The target is small ribosomal subunit protein bS20, from Bacteria candidate phyla.

Target sequence: MPIKDAGKKDVRQNERRQVRNLRKKRELHDLIQDFDNAIKDEKFAEAEQMLPTIQKKLDKASNSFLKRGRAQRKVSRLNKRLNTAKASA

Starting nanobody, numbered sequentially along the chain: EVQLVESGGGLVQPGGSLRLSCTASGMSGFILKMGWYRQAPGNQRELAATITGRGRTKYADSVKGRFTISRDKNTVYLQMNSLKPEDTAVYYCHLLLLPQGYGGANYWGQGTQVTVSS

The predicted pose of the binder on its target:
């Protein structure tokens, strides 16, 4: 009896965590897309203002569904994208 | 792999015209900027003309009014009119790509010689 109830609770908790992680992945993807669109529109100040939020979400993702080294590499690459585009504008 | 294919260089008399073209292929992403830089012997590579993905153009002061840059998708053109001996240089196609994923990417063609001589 207690083992069955604990097992069902664990399955529901895993399903909720998976849904939450998918929403976080989509949210991060959309924000990075907004950053790229700002660069494409030559709105570099707006893109630069997005970086702290993107970095925060990447740091949080490195605690759950994204390895820390990859999160840090993504942040570095986004900064390089912005700096390269600003210098060429 | 990204490739830039340049054409249209050559020998021309002062006052003549040339049209350079450069086609980019083998990439995925957004073209932020394409353009032409030139390098005369003994000099550093310098901007001649650029055009952004939104169509905004920029020219070196030395070529304004004589050169016109335009773009059709992945191909950039440089119409060079009223050519002068000081326009003699190797002209390099430049591509600034915002690739799929992260980071930026700069690509250069191998260059095409433009010689303006009597």
């Amino acid at each position: 009896m207690p083992i069955k109830d604990a097992g069902k609770k664990d399955v529901r908790q895993n399903e909720r965590r998976q849904v939450r992680n998918l929403r976080k992945k989509r949210e991060l993807h959309d924000l990075i897309q907004d950053f790229d669109n700002a660069i494409k529109d030559e709105k570099f100040a707006e893109a630069e203002q997005m970086l702290p939020t993107i970095q925060k979400k990447l740091d949080k993702a490195s605690n759950s569904f994204l390895k820390r080294g990859r999160a840090q590499r993504k942040v570095s690459r986004l900064n390089k994208r912005l700096n390269t585009a600003k210098a060429s504008a | 792999e990204v490739q830039l294919v340049e054409s249209g260089g050559g020998l021309v008399q002062p006052g003549g015209s040339l049209r350079l073209s450069c086609t980019a292929s083998g990439m995925s992403g957004f073209i932020l900027k394409m353009g032409w830089y030139r390098q005369a012997p003994g000099n550093q590579r310098e901007l001649a003309a650029t055009i952004t993905g939104r169509g905004r153009t920029k020219y070196a002061d030395s070529v304004k009014g004589r050169f016109t840059i335009s773009r059709d998708k992945n191909t950039v053109y440089l119409q060079m009119n009223s050519l002068k001996p000081e326009d003699t240089a190797v002209y390099y196609c430049h591509l600034l790509l915002l690739p799929q994923g992260y980071g930026g990417a700069n690509y250069w063609g191998q260059g095409t010689q433009v010689t303006v001589s009597s």

All structures and outcomes described here are computed, not measured.

Upon F30N/R54Y/R56L, the complex with the target is predicted to form less readily. Neither the starting binder nor this candidate settles into a reliable pose, so contacts cannot explain the cost of these CDR1 and CDR2 mutations. The start remains the working design.

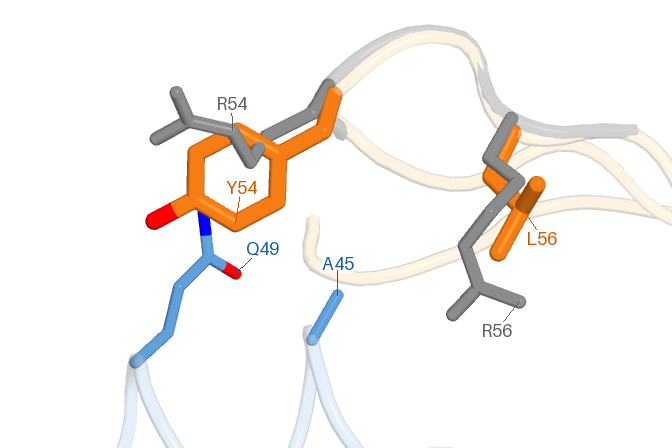
R54Y and R56L near target A45 and Q49, with the binders superposed; in close-ups, old side chains are gray, new ones orange and target residues blue. Each close-up shows one of several predicted models, with close polar atoms joined by dashes; the text goes by what most predictions agree on, which may be fewer bonds.

When introduced into this binder, K58E/G101A/Y102F impairs predicted binding. The candidate reverses a charge in CDR2 and adds a methyl and removes a hydroxyl in CDR3. Its placement is again too uncertain to interpret, and it is set aside.

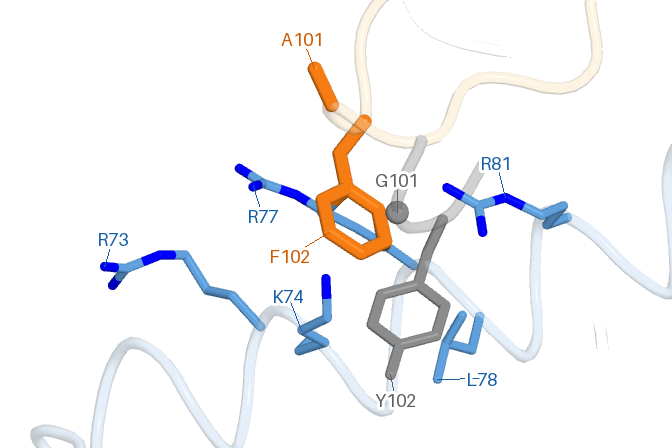
G101A and Y102F near target R73, K74, R77, L78 and R81, with the binders superposed.

The G103P variant is expected to bind more strongly. A well-defined pose emerges, with the CDR3 proline resting against target R77 and K80. Proline may restrain a loop that glycine left flexible, while offering a nonpolar surface to the aliphatic stems of these basic residues. This becomes the working design.

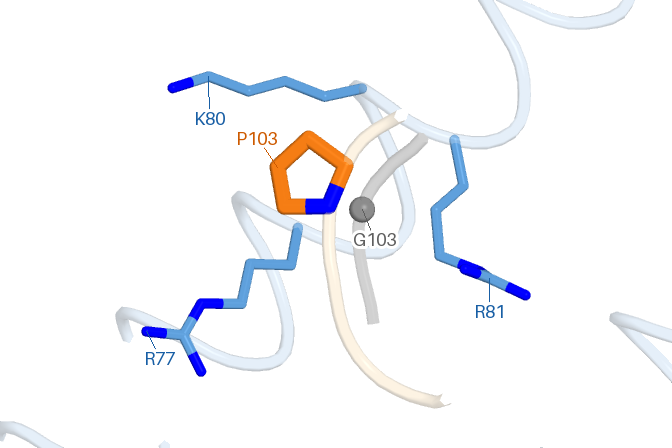
G103P beside target R77, K80 and R81.

The L32Q/G101Y/P103W variant is dropped, with far worse predicted binding. In the working design, L32 of CDR1 lies against target T84 and A85, G101 grazes R77 and R81, and P103 meets R77 and K80. The candidate has no dependable pose. Either polarity at 32 or bulk in CDR3 could be responsible.

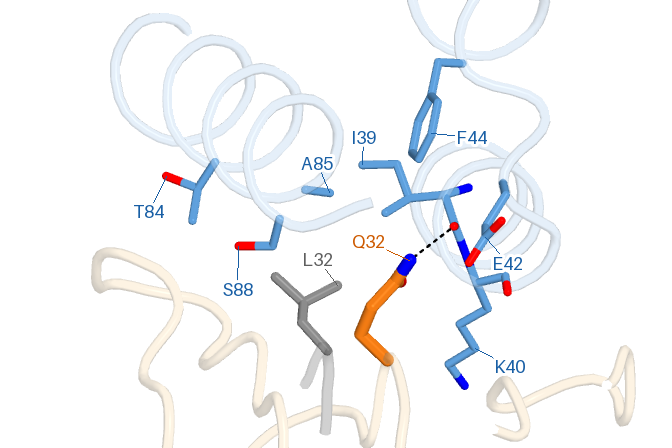
L32Q among target I39, K40, E42, F44, T84, A85 and S88.

The binder bearing L98E/P103E is predicted to engage the target far less tightly than the working design does. CDR3 gives up nonpolar contacts, L98 with target R81 and P103 with R77 and K80, and the pose becomes uncertain. Glutamate might seem suited to such basic partners, but these positions may need to cover their stems more than to match their charge. Neither mutation is kept.

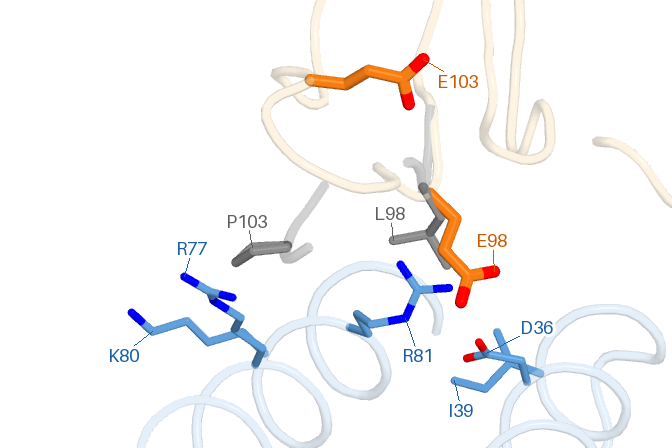
L98E and P103E superposed on the earlier pose, with target D36, I39, R77, K80 and R81.

Upon L32G/R54K/P103Y, the modelled complex forms much less readily. The candidate removes the leucine touching target T84 and A85, replaces the proline at R77 and K80, and shortens R54, which hydrogen-bonds to the backbone of target D41 and leans on E42. No reliable pose remains to separate these effects, and the working design stands.

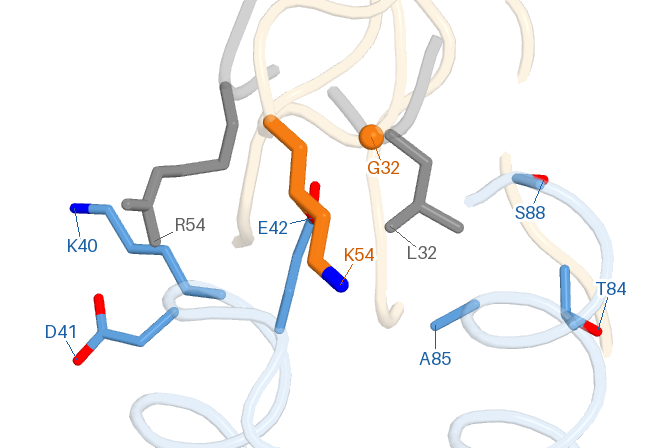
L32G and R54K with target K40, D41, E42, T84, A85 and S88.

When introduced into this binder, L98M improves predicted binding. Leucine lay against target R81 alone, whereas methionine also reaches T84 and A85, plausibly because its longer, unbranched chain follows the helix better. Binder L32 trades T84 for target I39, and binder K33 gains a hydrogen bond to the backbone of S88, although R54 loses its packing against E42. M98 is carried forward.

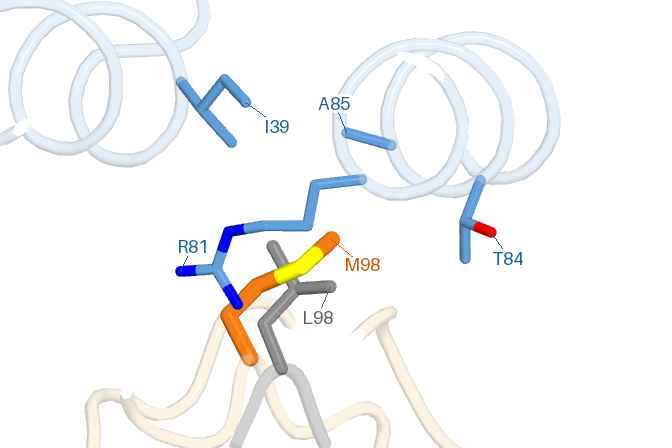
L98M with target I39, R81, T84 and A85.

The L32E variant is expected to bind far less strongly. Leucine sat against target I39 and A85, and with glutamate the pose can no longer be trusted. This single mutation suggests that the patch needs a hydrophobic partner, consistent with the earlier candidates containing glutamine or glycine here. L32 stays.

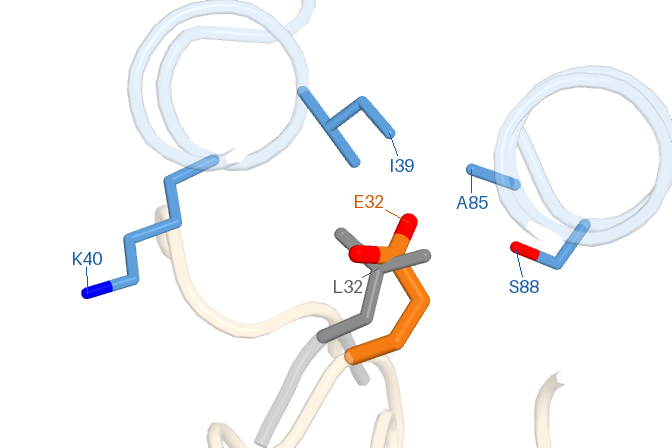
L32E near target I39, K40, A85 and S88.

The P99I variant is discarded, as it binds far worse in the prediction. Both residues make a backbone hydrogen bond to target R81, so the contacts do not explain the loss. Proline may help hold CDR3 in its binding shape.

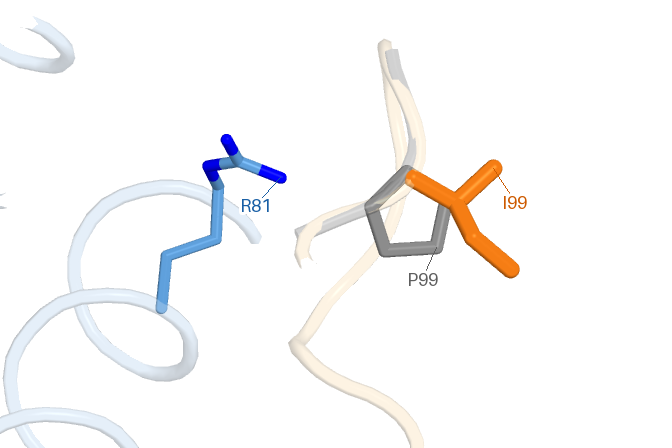
P99I beside target R81.

The binder bearing R54G is predicted to engage the target less tightly than the working design does. Arginine lay against target D41, while glycine only brushes E42. In CDR3, M98 also loses T84 and A85, and G101 loses a backbone hydrogen bond to R77. The arginine, which is retained, may thus steady the whole binder from this acidic site.

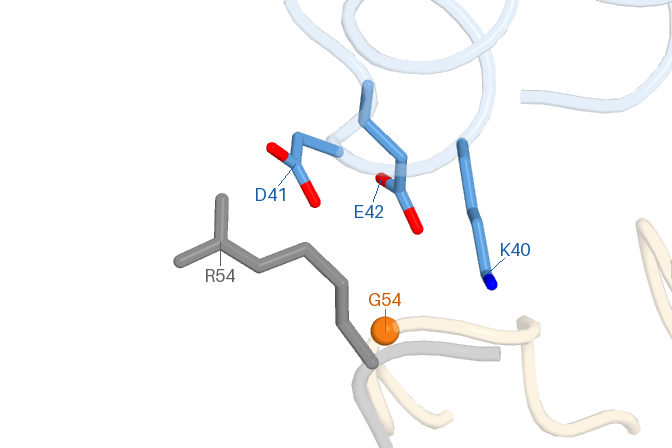
R54G near target K40, D41 and E42.

Upon K33R/T52I/G101Y, the complex is computed to form less readily. R33 keeps the hydrogen bond to the backbone of target S88 and adds packing there. However, isoleucine lacks the hydroxyl of T52 and loses the hydrogen bond to E42, while Y101 exchanges a backbone bond to R77 for glancing contact with H29, R77 and R81. These lost bonds may outweigh the gain, and the candidate is set aside.

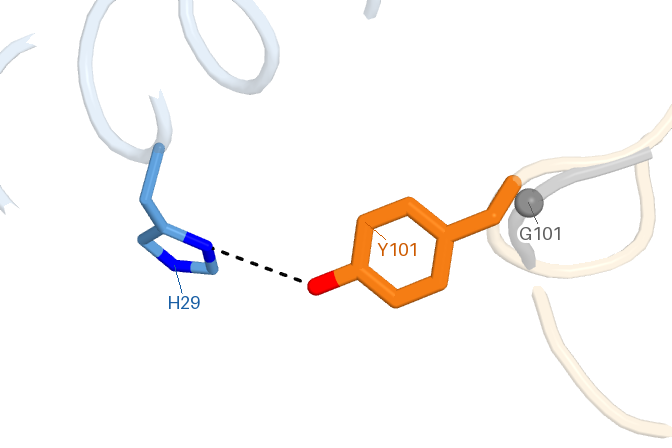
G101Y near target H29.

When introduced into this binder, Y102W/P103V/A105V improves predicted binding. Like the tyrosine, W102 lies along target R77 and hydrogen-bonds to R81 through its backbone. V103 takes over the contacts with R77 and K80, so proline itself is not required, and position 105 makes no lasting contact before or after. Binder R54 regains target E42, but the contacts of L32 with I39, K33 with S88 and M98 with T84 are lost or weakened. The contacts offer no clear reason for the gain, though the broader indole may cover R77 better. All three mutations enter the working design.

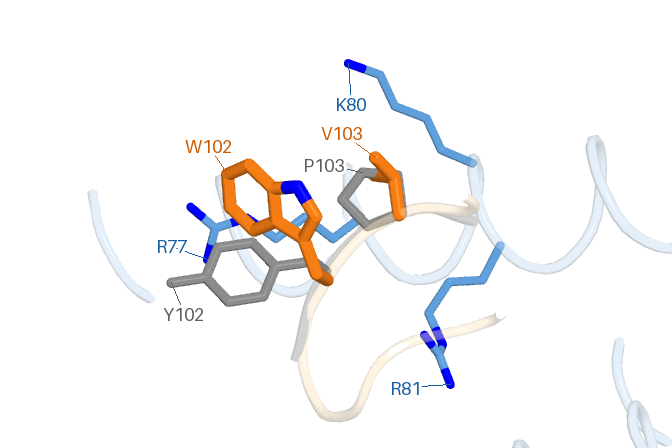
Y102W and P103V with target R77, K80 and R81.

The F30R variant is expected to bind much less strongly. The CDR1 phenylalanine spreads across target D36, I39 and K40, and its replacement leaves no well-defined pose. Arginine could in principle pair with D36, but probably suits I39 and the like-charged K40 poorly. F30 is retained.

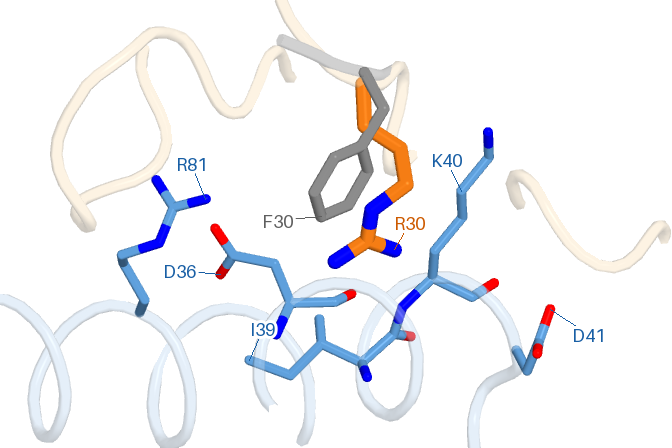
F30R superposed on the earlier pose, with target D36, I39, K40, D41 and R81.

The M98L variant is rejected, with far worse computed binding. Both side chains touch target R81, so the contacts leave the size of the loss unexplained. The reversion nevertheless confirms the preference for methionine in a changed CDR3.

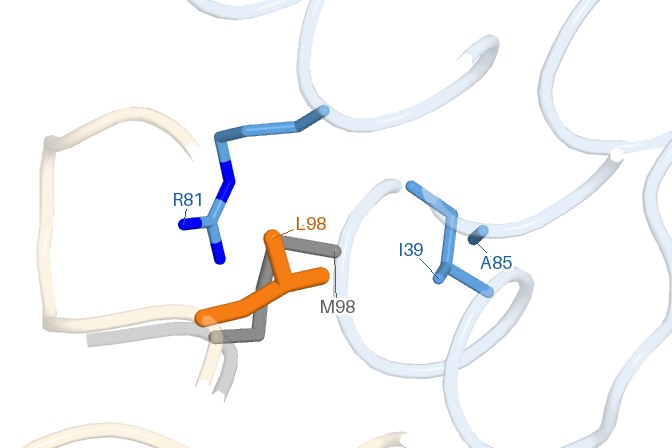
M98L with target I39, R81 and A85.

The binder bearing K33S/M98D is predicted to engage the target far less tightly than the working design does. K33 was only grazing target S88, while M98 rested on R81, and the candidate has no reliable pose. A short, charged residue at 98 is the likelier cause, echoing the candidate with glutamate there, though neither acid is tested alone. Both mutations are discarded.

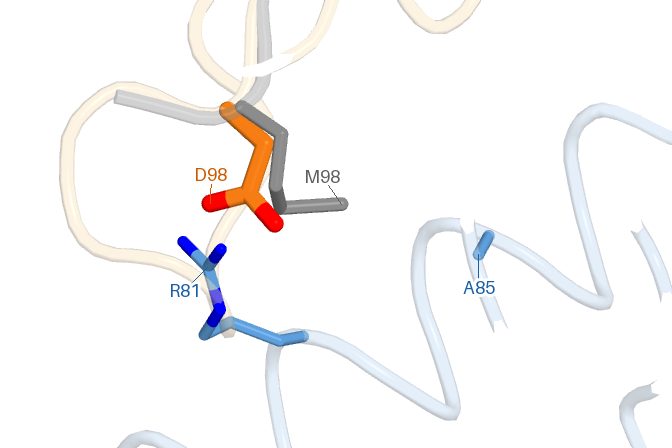
M98D superposed on the earlier pose, with target R81 and A85.

Upon L32F/G101D, the modelled complex forms more readily. Where leucine touched target T84 and A85, phenylalanine spans I39, E42, F44 and A85, apparently filling a largely hydrophobic patch. D101 replaces slight contact with R77 and R81 by a salt bridge to target K74. Binder K33 now hydrogen-bonds to the backbone and side chain of S88, and R54 packs against K40 instead of E42, while F30 loses I39 and T52 loses its bond to E42. Either mutation could account for the gain, and both are carried forward.

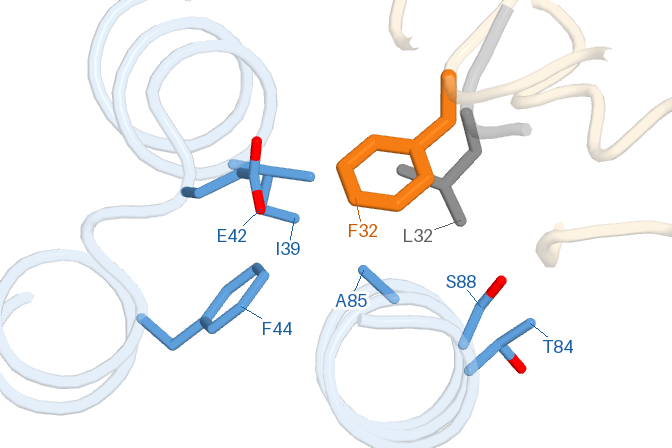
L32F among target I39, E42, F44, T84, A85 and S88.

When introduced into this binder, R56G greatly impairs predicted binding. The CDR2 arginine lay against target E42 and formed a salt bridge with it, whereas glycine makes no lasting contact. The pose shifts: K33 leaves S88 to pair with E42, F30 loses D36, and R54 and W102 pick up target N37 and D36, respectively. R56 therefore seems to hold the binder in register, and it is kept.

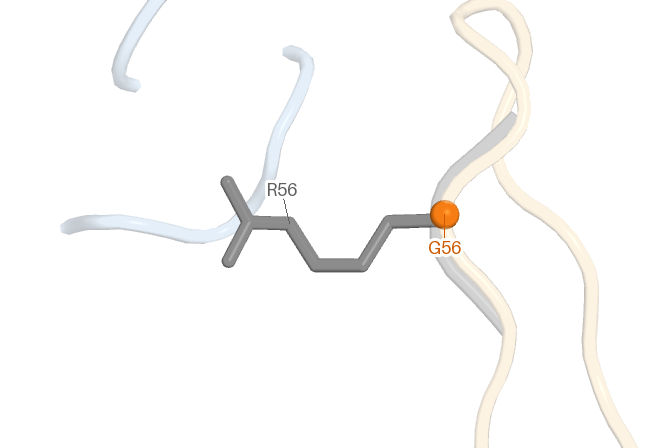
R56G, with the binders superposed and no target residue close enough to draw.

The best design overall carries L32F/L98M/G101D/Y102W/G103V/A105V. It has a confidently modelled interface and is predicted to bind far better than the start.

Final sequence: EVQLVESGGGLVQPGGSLRLSCTASGMSGFIFKMGWYRQAPGNQRELAATITGRGRTKYADSVKGRFTISRDKNTVYLQMNSLKPEDTAVYYCHLLLMPQDWVGVNYWGQGTQVTVSS

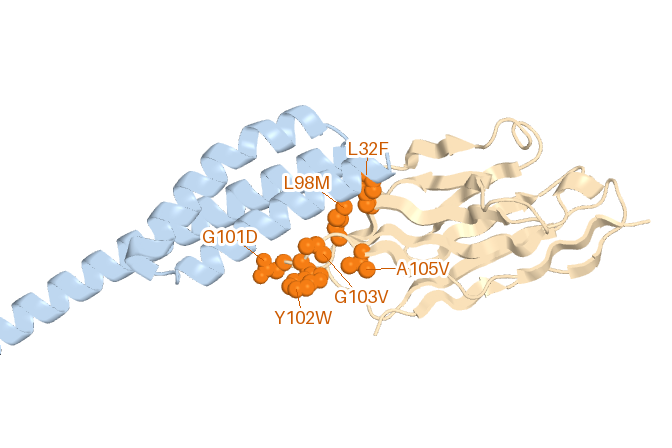
The final complex, with the target pale blue, the binder pale orange and side chains that differ from the start as orange spheres.

Against this target, the predictions favor nonpolar packing on its helices, flanked by complementary charges. In CDR1, they favor aromatic residues, with F30 on target D36 and K40 and F32 on the I39, F44 and A85 patch, while K33 hydrogen-bonds to S88. In CDR2, they favor arginines at 54 and 56, paired with target D41 and E42. In CDR3, L96 rests on target T84, methionine is preferred at 98 against R81 and A85, and proline at 99 beside R81. An aromatic residue at 102 and a compact nonpolar one at 103 cover R77 and K80, and D101 reaches K74, although W102, V103, D101 and F32 are supported only in combination with other mutations.

The predictions disfavor arginine at 30, glutamate at 32, leucine at 98, isoleucine at 99 and glycine at 54 or 56. With less certainty, they also argue against acids at 98 or 103 and large aromatics at 101 or 103. Much of the target's basic surface appears to serve as a packing surface, so a nearby positive charge is not by itself a reason to add a negative one.